The target was a Corynebacterium protein containing an Activator of Hsp90 ATPase homologue 1/2-like C-terminal domain. Its binding site lay mostly across β-strands, where tyrosines, histidines and a methionine sat among several acidic side chains.

Target sequence: MSEKRASQRKGGGTSVALADARDALDVENFEPTGDIEETDNGRQIVISRELPQAPQVVWGYLADAARISRWFGHCHTMDNPSHMTMVSEDIESSYDVTIAESMPPHYLHLDVNDHQGHDLKLRFYLAEENGQTYLEFHHSVEGVEDQLGLIAPKWELILDRLEIALDGGNINDVRLANYSSQIEHYSGAATLR

Starting 63-residue minibinder: MELVEFMRELNEILDGIDDEEELKRKHQEILKEIERKGEGKKLKEHKEVMEKFFEFRLEKLRQ

The two are predicted to dock like this:
Amino acid sequence: MSEKRASQRKGGGTSVALADARDALDVENFEPTGDIEETDNGRQIVISRELPQAPQVVWGYLADAARISRWFGHCHTMDNPSHMTMVSEDIESSYDVTIAESMPPHYLHLDVNDHQGHDLKLRFYLAEENGQTYLEFHHSVEGVEDQLGLIAPKWELILDRLEIALDGGNINDVRLANYSSQIEHYSGAATLR
Amino acid sequence: MELVEFMRELNEILDGIDDEEELKRKHQEILKEIERKGEGKKLKEHKEVMEKFFEFRLEKLRQ
């Protein structure tokens, strides 16, 4: 993957090709792309992406544990294929995931336990727009209102990594440090309510 | 965008339904609304998606 991904930051995640030096002061920080929205299903973290691939291609990366492993970290399906574990060390996340509803290629509803006493509802909506995909991601806020500054930037990174993987890129071109400026955005949105 | 908003609305309507007869009634109401709004490629897609949501929710209630 060349530095060409940096020229496409507006259409997706930006990669930073760091040599051996980690310059925290020079680490690119990405602007938040989402917000907290009131919906009839309660408050949600809402993050959207426009993806160049068709919905069927994007769906393959959301619903298959082996494909999820390419961009999230470790994903292992249980004996029941509706259940899997998803672990990512670099974002310090460990999830037990149940596929509650799956309607390819448009809609995926995951019930997620984060092992911190939270039961979370995640919904992915996909629609075709001119041969491409509009993806809208919703993450429930109830029960984690005081953690949105931690949770939402992680999902910004996760969705950017999905976009990078779909393009055949290196997901390590973005890292959690690139999203640290988003902490105040999401923490502030939660407190206004 | 338009299809996503439709799916969001479907979830808002259907999430609260725990009765099979109510689900069937709501299905017919939504179907009539789609037909009233007319014809088109996007409305055909909305109908197909709505049918899948209904089928899944109906099976879930019957478990």
């Amino acid at each position: 993957m060349s530095e060409k991904r940096a020229s496409q930051r507006k259409g997706g995640g930006t990669s930073v090709a760091l040599a051996d030096a980690r310059d925290a002061l020079d680490v690119e920080n990405f602007e938040p792309t989402g917000d907290i929205e009131e919906t009839d299903n309660g408050r949600q973290i809402v993050i959207s992406r426009e993806l160049p691939q068709a919905p069927q291609v994007v769906w393959g990366y959301l619903a298959d544990a082996a494909r999820i492993s390419r961009w999230f970290g470790h994903c292992h399906t249980m004996d029941n294929p509706s259940h899997m574990t998803m672990v990512s060390e670099d974002i310090e996340s460990s999830y037990d995931v149940t596929i509650a509803e799956s309607m390819p290629p448009h809609y995926l509803h995951l019930d997620v336990n984060d092992h911190q006493g939270h039961d979370l509802k995640l919904r992915f909506y996909l629609a075709e727009e001119n041969g491409q995909t509009y993806l809208e991601f919703h993450h429930s806020v109830e029960g984690v209102e005081d953690q949105l500054g931690l949770i939402a930037p992680k999902w910004e990174l996760i969705l950017d990594r999905l976009e990078i993987a779909l393009d055949g890129g290196n997901i390590n071109d973005v890292r959690l440090a690139n999203y640290s400026s988003q902490i105040e955005h999401y923490s502030g949105a939660a407190t206004l309510r | 965008m338009e299809l996503v908003e439709f799916m969001r609305e479907l979830n808002e309507i259907l999430d609260g339904i725990d009765d099979e007869e109510e689900l069937k009634r709501k299905h017919q109401e939504i179907l009539k609304e789609i037909e009233r709004k007319g014809e088109g490629k996007k409305l055909k897609e909305h109908k197909e998606v709505m049918e899948k949501f209904f089928e899944f929710r109906l099976e879930k209630l019957r478990q």

The binder met this surface with helices 1 and 3, notably through its Met7, Arg8, Asn11, Asp15, Phe53, Phe56 and Arg57. All structures and outcomes here were computed, not measured. Each round altered the best design so far, the template, and was compared with it.

Round 1 made the mutant Leu14Phe/Arg57Tyr; predicted target binding was diminished. Binder position 14 had no steady target contact with either residue. Arg57 had formed a salt bridge with target Glu101, which neutral tyrosine only grazed. That loss may have contributed, as may the disappearance of the bonds from binder Arg8 to target Glu37 and from binder Asn11 to target Tyr107 and Tyr125.

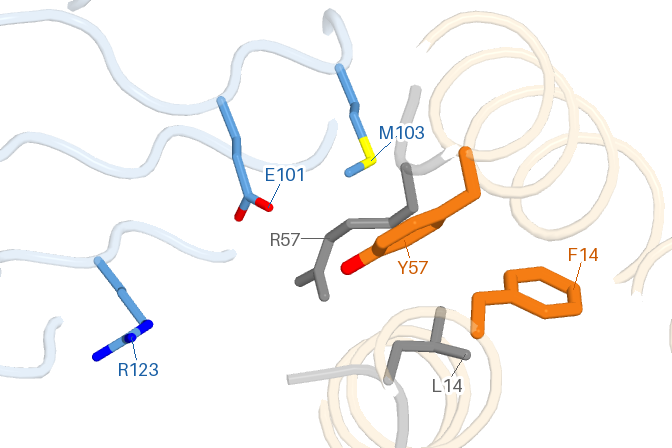
Arg57Tyr and Leu14Phe with target Glu101, Met103 and Arg123; in close-ups, old side chains are gray, new ones orange and target residues blue. In every panel, a dashed line is a polar contact in that particular model; the text counts only contacts that most of the models share.

In round 2, the binder's Met1Asn and Glu12Lys substitutions left its predicted affinity about the same. Asn1, like methionine, hydrogen-bonded to target Glu129 and rested on Tyr134. Lys12 turned a like-charge encounter with target Asp40 into a salt bridge. However, binder Glu9 now approached Asp40, and binder Asp15 lost its hydrogen bond to target Asn41, perhaps cancelling the gain. The template stayed.

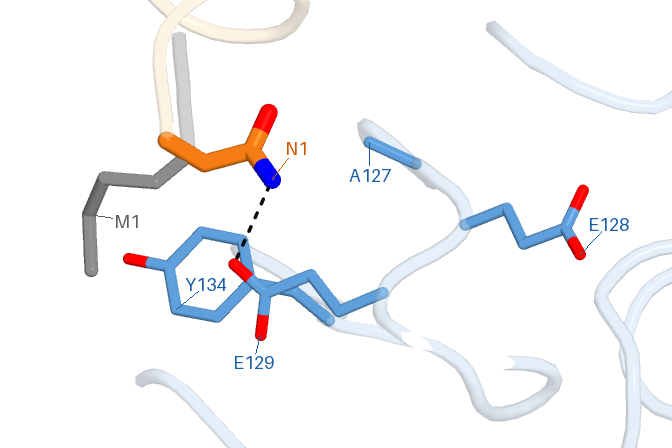
Met1Asn with target Glu129 and Tyr134.

Round 3's Phe56Asn and Arg57Tyr were expected to weaken the complex greatly. Phe56, in helix 3, had lain against target Glu101 and Met103; asparagine kept the Met103 contact and hydrogen-bonded to Glu101. Tyr57 again gave up the Glu101 salt bridge, and binder Asp15 let go of target Asn41 and Arg123. The new hydrogen bond apparently could not make up for these losses.

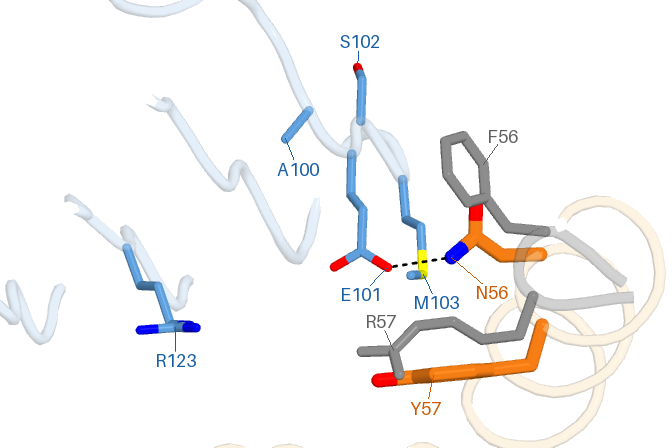
Phe56Asn and Arg57Tyr with target Glu101, Met103 and Arg123.

Round 4 made Asn11Phe/Val49Ser; predicted binding fell sharply, and no reliable pose emerged. In the template, Asn11 nestled against target Tyr107 and Arg123, while Val49 touched target His106. A phenyl ring may have been too bulky at the first position, or serine too small and polar at the second, but the new contacts were unknown.

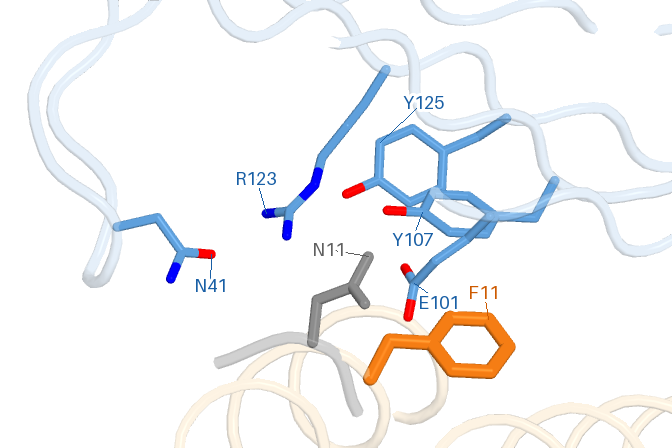
Asn11Phe, laid onto the template's pose, with target Tyr107, Arg123 and Tyr125.

In round 5, Glu12Ala and Phe56Gln increased the binder's predicted affinity. Ala12 kept the contact with target Asp40 without bringing a negative charge beside it. Gln56 stayed on target Met103 and added a hydrogen bond to the Ser102 backbone, while binder Lys60 gained one to the target's Ala100 backbone. Both relieved repulsion and added polar pairing could have helped. This variant became the template.

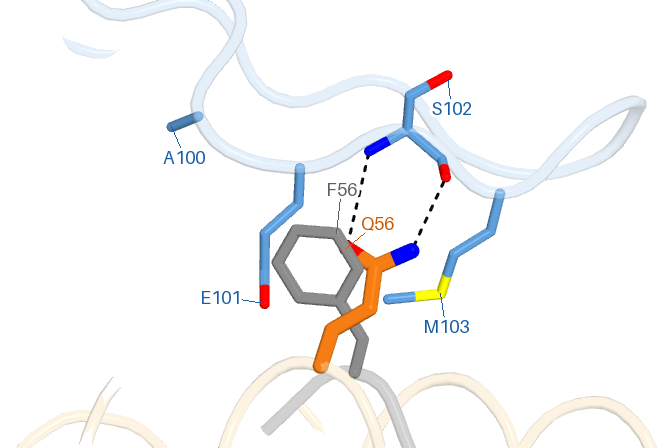
Phe56Gln with target Ala100, Glu101, Ser102 and Met103.

Round 6's Met7Phe, Asn11Phe and Asp15His were expected to weaken the complex severely, and the binder could not be placed with confidence. Met7 had lain on target His106 and Tyr125, Asn11 had bonded to Tyr107 and Tyr125, and Asp15 had paired with Arg123. Rings along this face of helix 1 may have crowded the sheet, and histidine also removed a complementary charge.

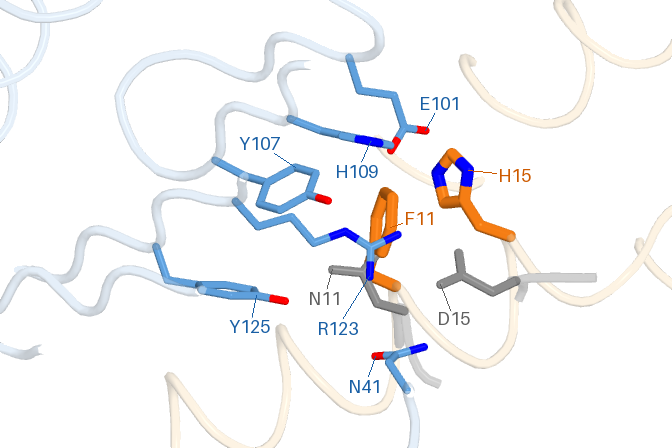
Asn11Phe and Asp15His, laid onto the template's pose, with target Asn41, Tyr107, Arg123 and Tyr125.

Round 7 made Met1Asn/Asn11Val/Leu43Gln; predicted binding was enhanced. Met1 had no steady contact in this template, whereas Asn1 hydrogen-bonded to target Glu129 and touched Tyr134. Val11 gave up asparagine's hydrogen bonds but still lay against target Tyr107, suggesting that a compact nonpolar group sufficed there. Position 43 remained off the interface. Binder Gln56 also gained a hydrogen bond to target Glu101, and binder Arg57 no longer sat near the like-charged target Arg123. No single substitution could be credited, and all three were carried forward as the new template.

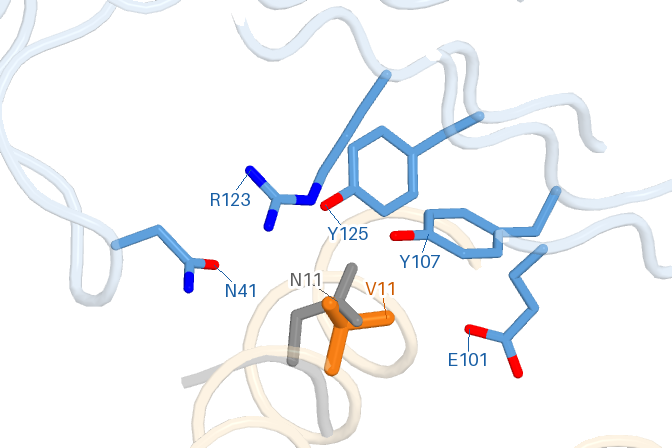
Asn11Val with target Tyr107, Arg123 and Tyr125.

In round 8, Met7Leu, Arg8Gln and Gln56Asn greatly decreased the binder's predicted affinity, and it docked differently. Arg8 had bridged target Glu37 and Glu136; neutral Gln8 instead lay by Met103 and bonded to the Pro104 backbone. Leu7 moved from target His106 and Tyr125 to Met103, and Asn56 left Glu101 and Met103 to brush Ala127 and Tyr134. Losing arginine's charge may have unmoored the original pose.

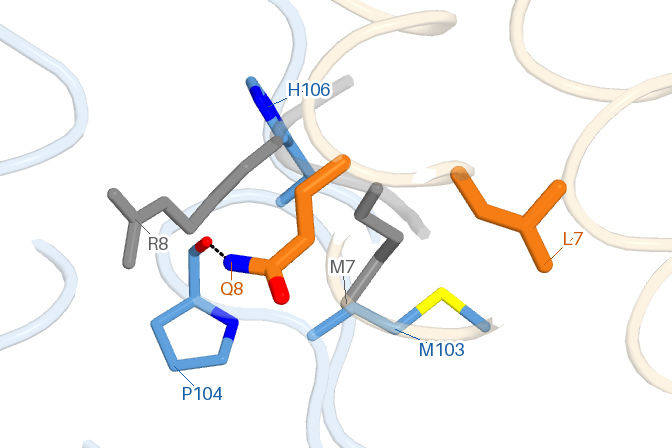
Arg8Gln and Met7Leu, with the old binder laid onto the new pose, beside target Met103, Pro104 and His106.

Round 9's Asn1Arg, Glu9Asp and Asp15Ile were expected to weaken the complex markedly. Arg1 added salt bridges to target Glu50 and Glu129. However, Asp9 put negative charge near target Asp40, which Glu9 had only skimmed, and Ile15 abandoned target Asn41 and Arg123. The binder's Arg8 and Gln56 also lost their bonds to target Glu37 and Glu101, respectively. New charge pairs at the terminus seemingly could not offset this.

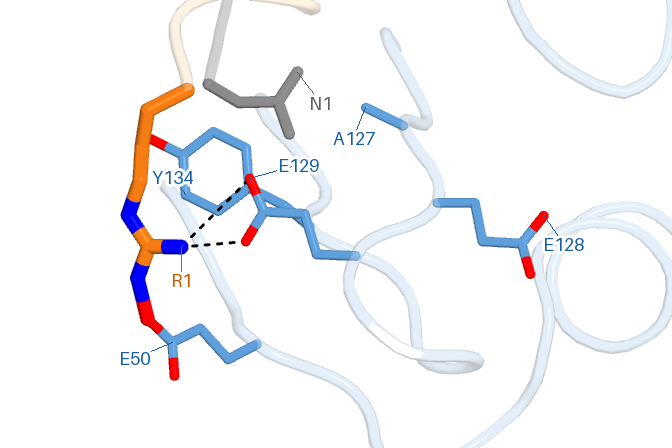
Asn1Arg with target Glu50, Glu129 and Tyr134.

Round 10 made Met7Tyr/Asp15Trp; predicted binding was much diminished. Tyr7 kept methionine's partners, extended to target Leu126 and Ala127, and hydrogen-bonded to His106 and the Leu126 backbone. Trp15 traded target Asn41 and Arg123 for Glu101, while binder Arg8 lost its bridge to target Glu37. The larger rings found new contacts, but possibly at the expense of more valuable charge pairs.

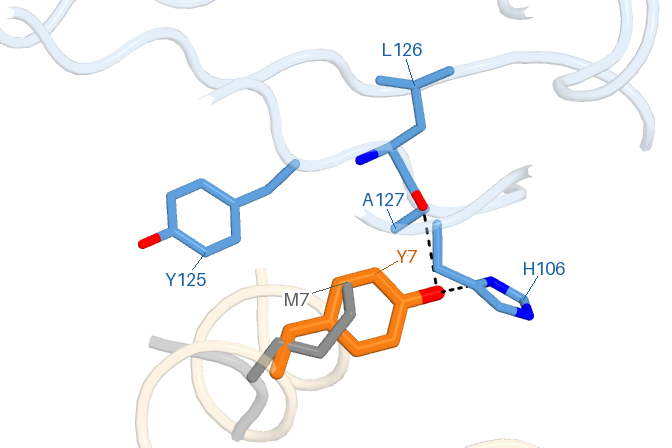
Met7Tyr with target His106, Tyr125, Leu126 and Ala127.

In round 11, Ala12Thr, Lys52Val and Lys60Phe sharply decreased the binder's predicted affinity. Thr12 touched target Asp40 as alanine had. Val52 stayed on target Met103 but lacked lysine's hydrogen bond to the Pro104 backbone, and Phe60 lost a glancing contact with Ala100. Binder Asp15 and Gln56 also shed their hydrogen bonds to the target. Removing lysines may have been costly beside so acidic a surface.

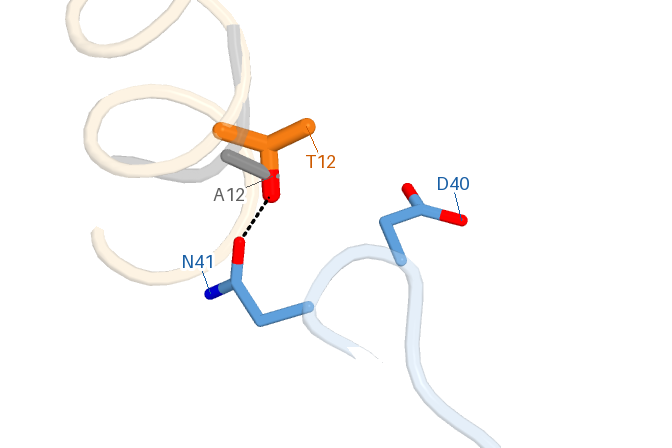
Ala12Thr with target Asp40 and Asn41.

Round 12's Ala12Tyr and Gln56Tyr were expected to weaken the complex. Tyr12 found no partner beyond target Asp40, and the neighboring bond from binder Asp15 to target Asn41 disappeared. Tyr56 reached the target's Ala100 backbone and leaned on Glu101, but gave up glutamine's Glu101 hydrogen bond and Met103 contact. The added bulk seemed to offer little in return.

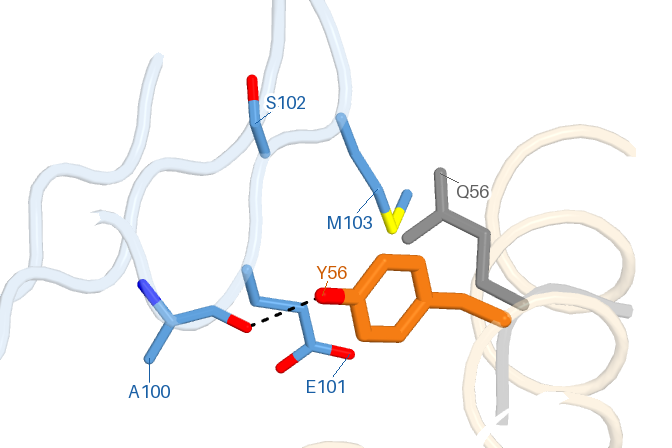
Gln56Tyr with target Ala100, Glu101 and Met103.

Round 13 made Val49Tyr/Arg57Ser; predicted binding was diminished. Tyr49 kept valine's contact with target His106 and added a hydrogen bond to the Glu128 backbone, but short, neutral Ser57 lost the Glu101 salt bridge. The binder shifted, gaining contacts around target His106 and Ala127 while releasing Glu37, Asp40 and Asn41, apparently an unfavorable exchange.

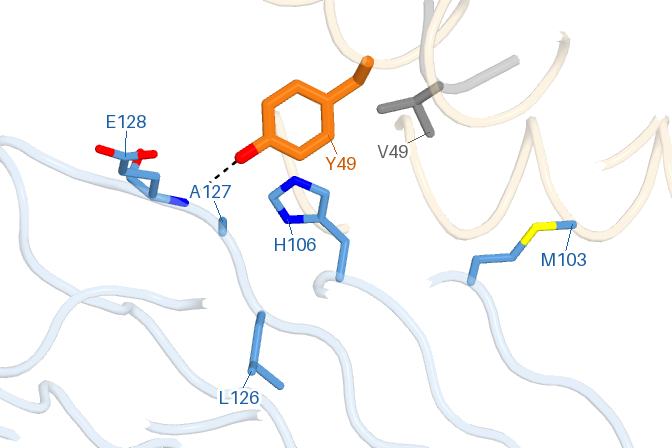
Val49Tyr with target His106, Ala127 and Glu128.

In round 14, Ala12Leu, Phe53Arg and Gln56Thr greatly decreased the binder's predicted affinity. Leu12 merely retained the target Asp40 contact. Phe53 had covered target Met103 and Tyr107; arginine left Tyr107 and paired with Glu101, while Thr56 hardly reached Glu101 or Met103. Binder Arg8 lost target Glu37, and binder Asp15 lost Asn41 and Arg123. Extra charge pairing at Glu101 seemed a poor replacement for aromatic packing and these bonds.

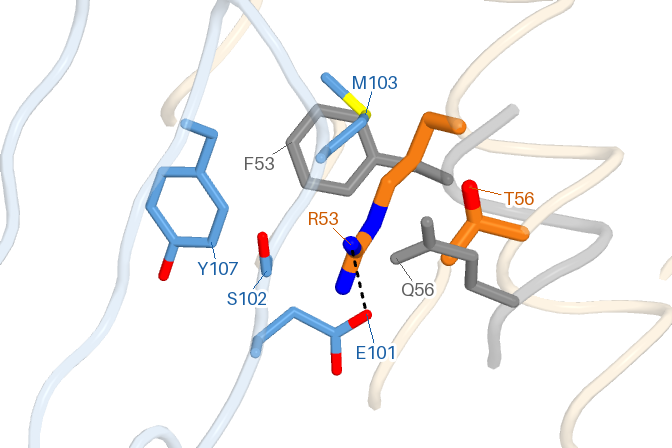
Phe53Arg and Gln56Thr with target Glu101, Met103 and Tyr107.

Round 15's Arg8Asn, Asp15Asn and Arg57Asp were expected to weaken the complex drastically, with no trustworthy pose found. Each of the original residues had formed salt bridges: Arg8 with target Glu37 and Glu136, Asp15 with Arg123, and Arg57 with Glu101. Neutralizing the first two and reversing the third probably erased much of the charge complementarity.

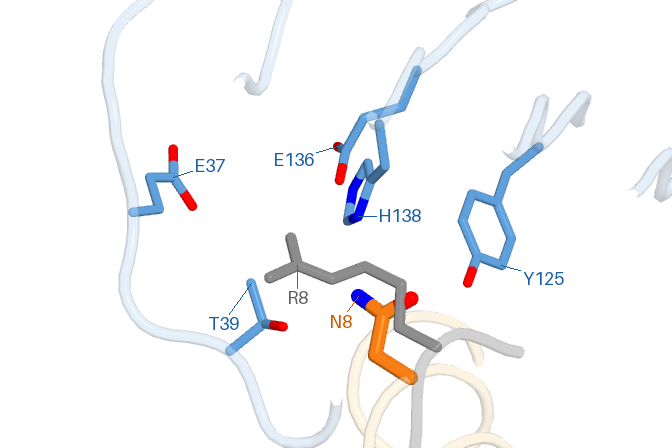
Arg8Asn, laid onto the template's pose, with target Glu37, Tyr125, Glu136 and His138.

Round 16 made Asn1Lys/Ala12Lys/Lys52Ala; predicted binding was diminished. Lys1 still touched target Tyr134 and bonded to Glu129 through its own backbone, but formed no salt bridge. Nor did Lys12 form one with target Asp40 this time. Ala52 kept target Met103 but lost the Pro104 backbone bond, and binder Asp15 again released target Asn41. Placing lysine near an acid had not guaranteed pairing.

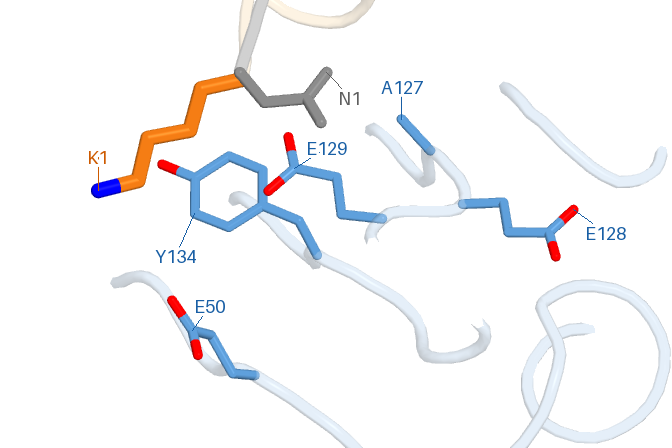
Asn1Lys with target Glu129 and Tyr134.

In round 17, Leu3Gly and Glu9Met sharply decreased the binder's predicted affinity, leaving its pose uncertain. Leu3 had rested on target Ala127, whereas Glu9 only skirted Asp40. Glycine removed that nonpolar side chain and may have loosened the start of helix 1, though its effect was not isolated.

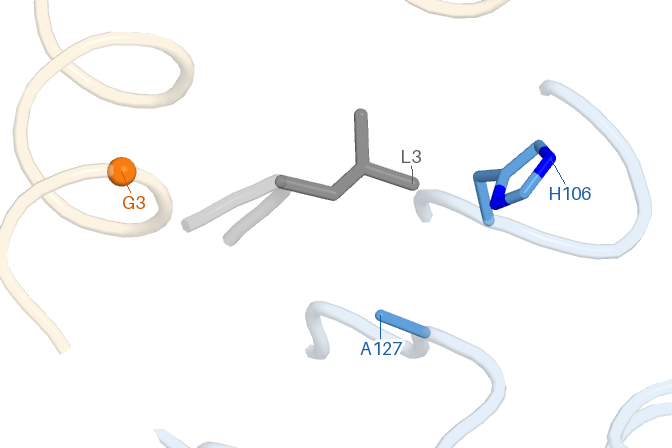
Leu3Gly, laid onto the template's pose, with target His106 and Ala127.

The best design was the round 7 template, carrying Met1Asn, Asn11Val, Glu12Ala, Leu43Gln and Phe56Gln. It had a confidently modelled interface and was predicted to bind better than the starting design.

Final sequence: NELVEFMRELVAILDGIDDEEELKRKHQEILKEIERKGEGKKQKEHKEVMEKFFEQRLEKLRQ

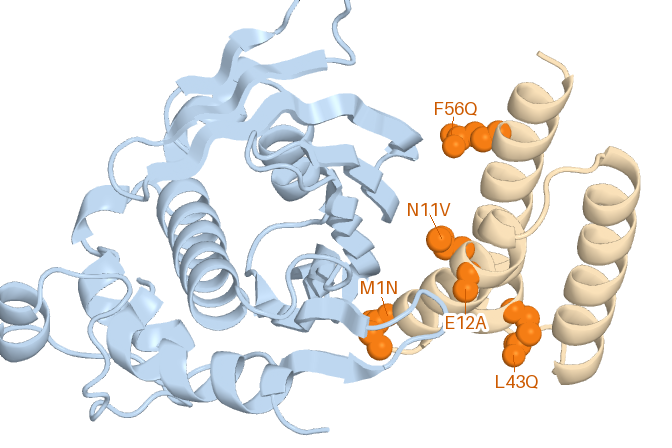
The whole final complex, with the target pale blue, the binder pale orange and side chains that differ from the start as orange spheres.

The predictions favored a binder with nonpolar packing flanked by matched charges. Its Arg8 paired with target Glu37 and Glu136, its Asp15 with Arg123 and Asn41, and its Arg57 with Glu101. Every variant replacing one of these fared worse, although always alongside other substitutions. For packing, binder Leu3 met target Ala127, Val4 met Tyr125 and Tyr134, Met7 and Val49 met His106, Val11 met Tyr107, and Phe53 covered Met103 and Tyr107.

Around these, the predictions favored a small neutral residue at binder position 12 beside target Asp40, and hydrogen-bonding side chains at the edges: Asn1 for target Glu129, Lys52 for the Pro104 backbone, and Gln56 for Glu101. They disfavored variants with aromatic rings at binder positions 7, 11 or 15, shorter polar residues at 56, or glycine at 3. New contacts did not pay off when the established salt bridges were lost along the way.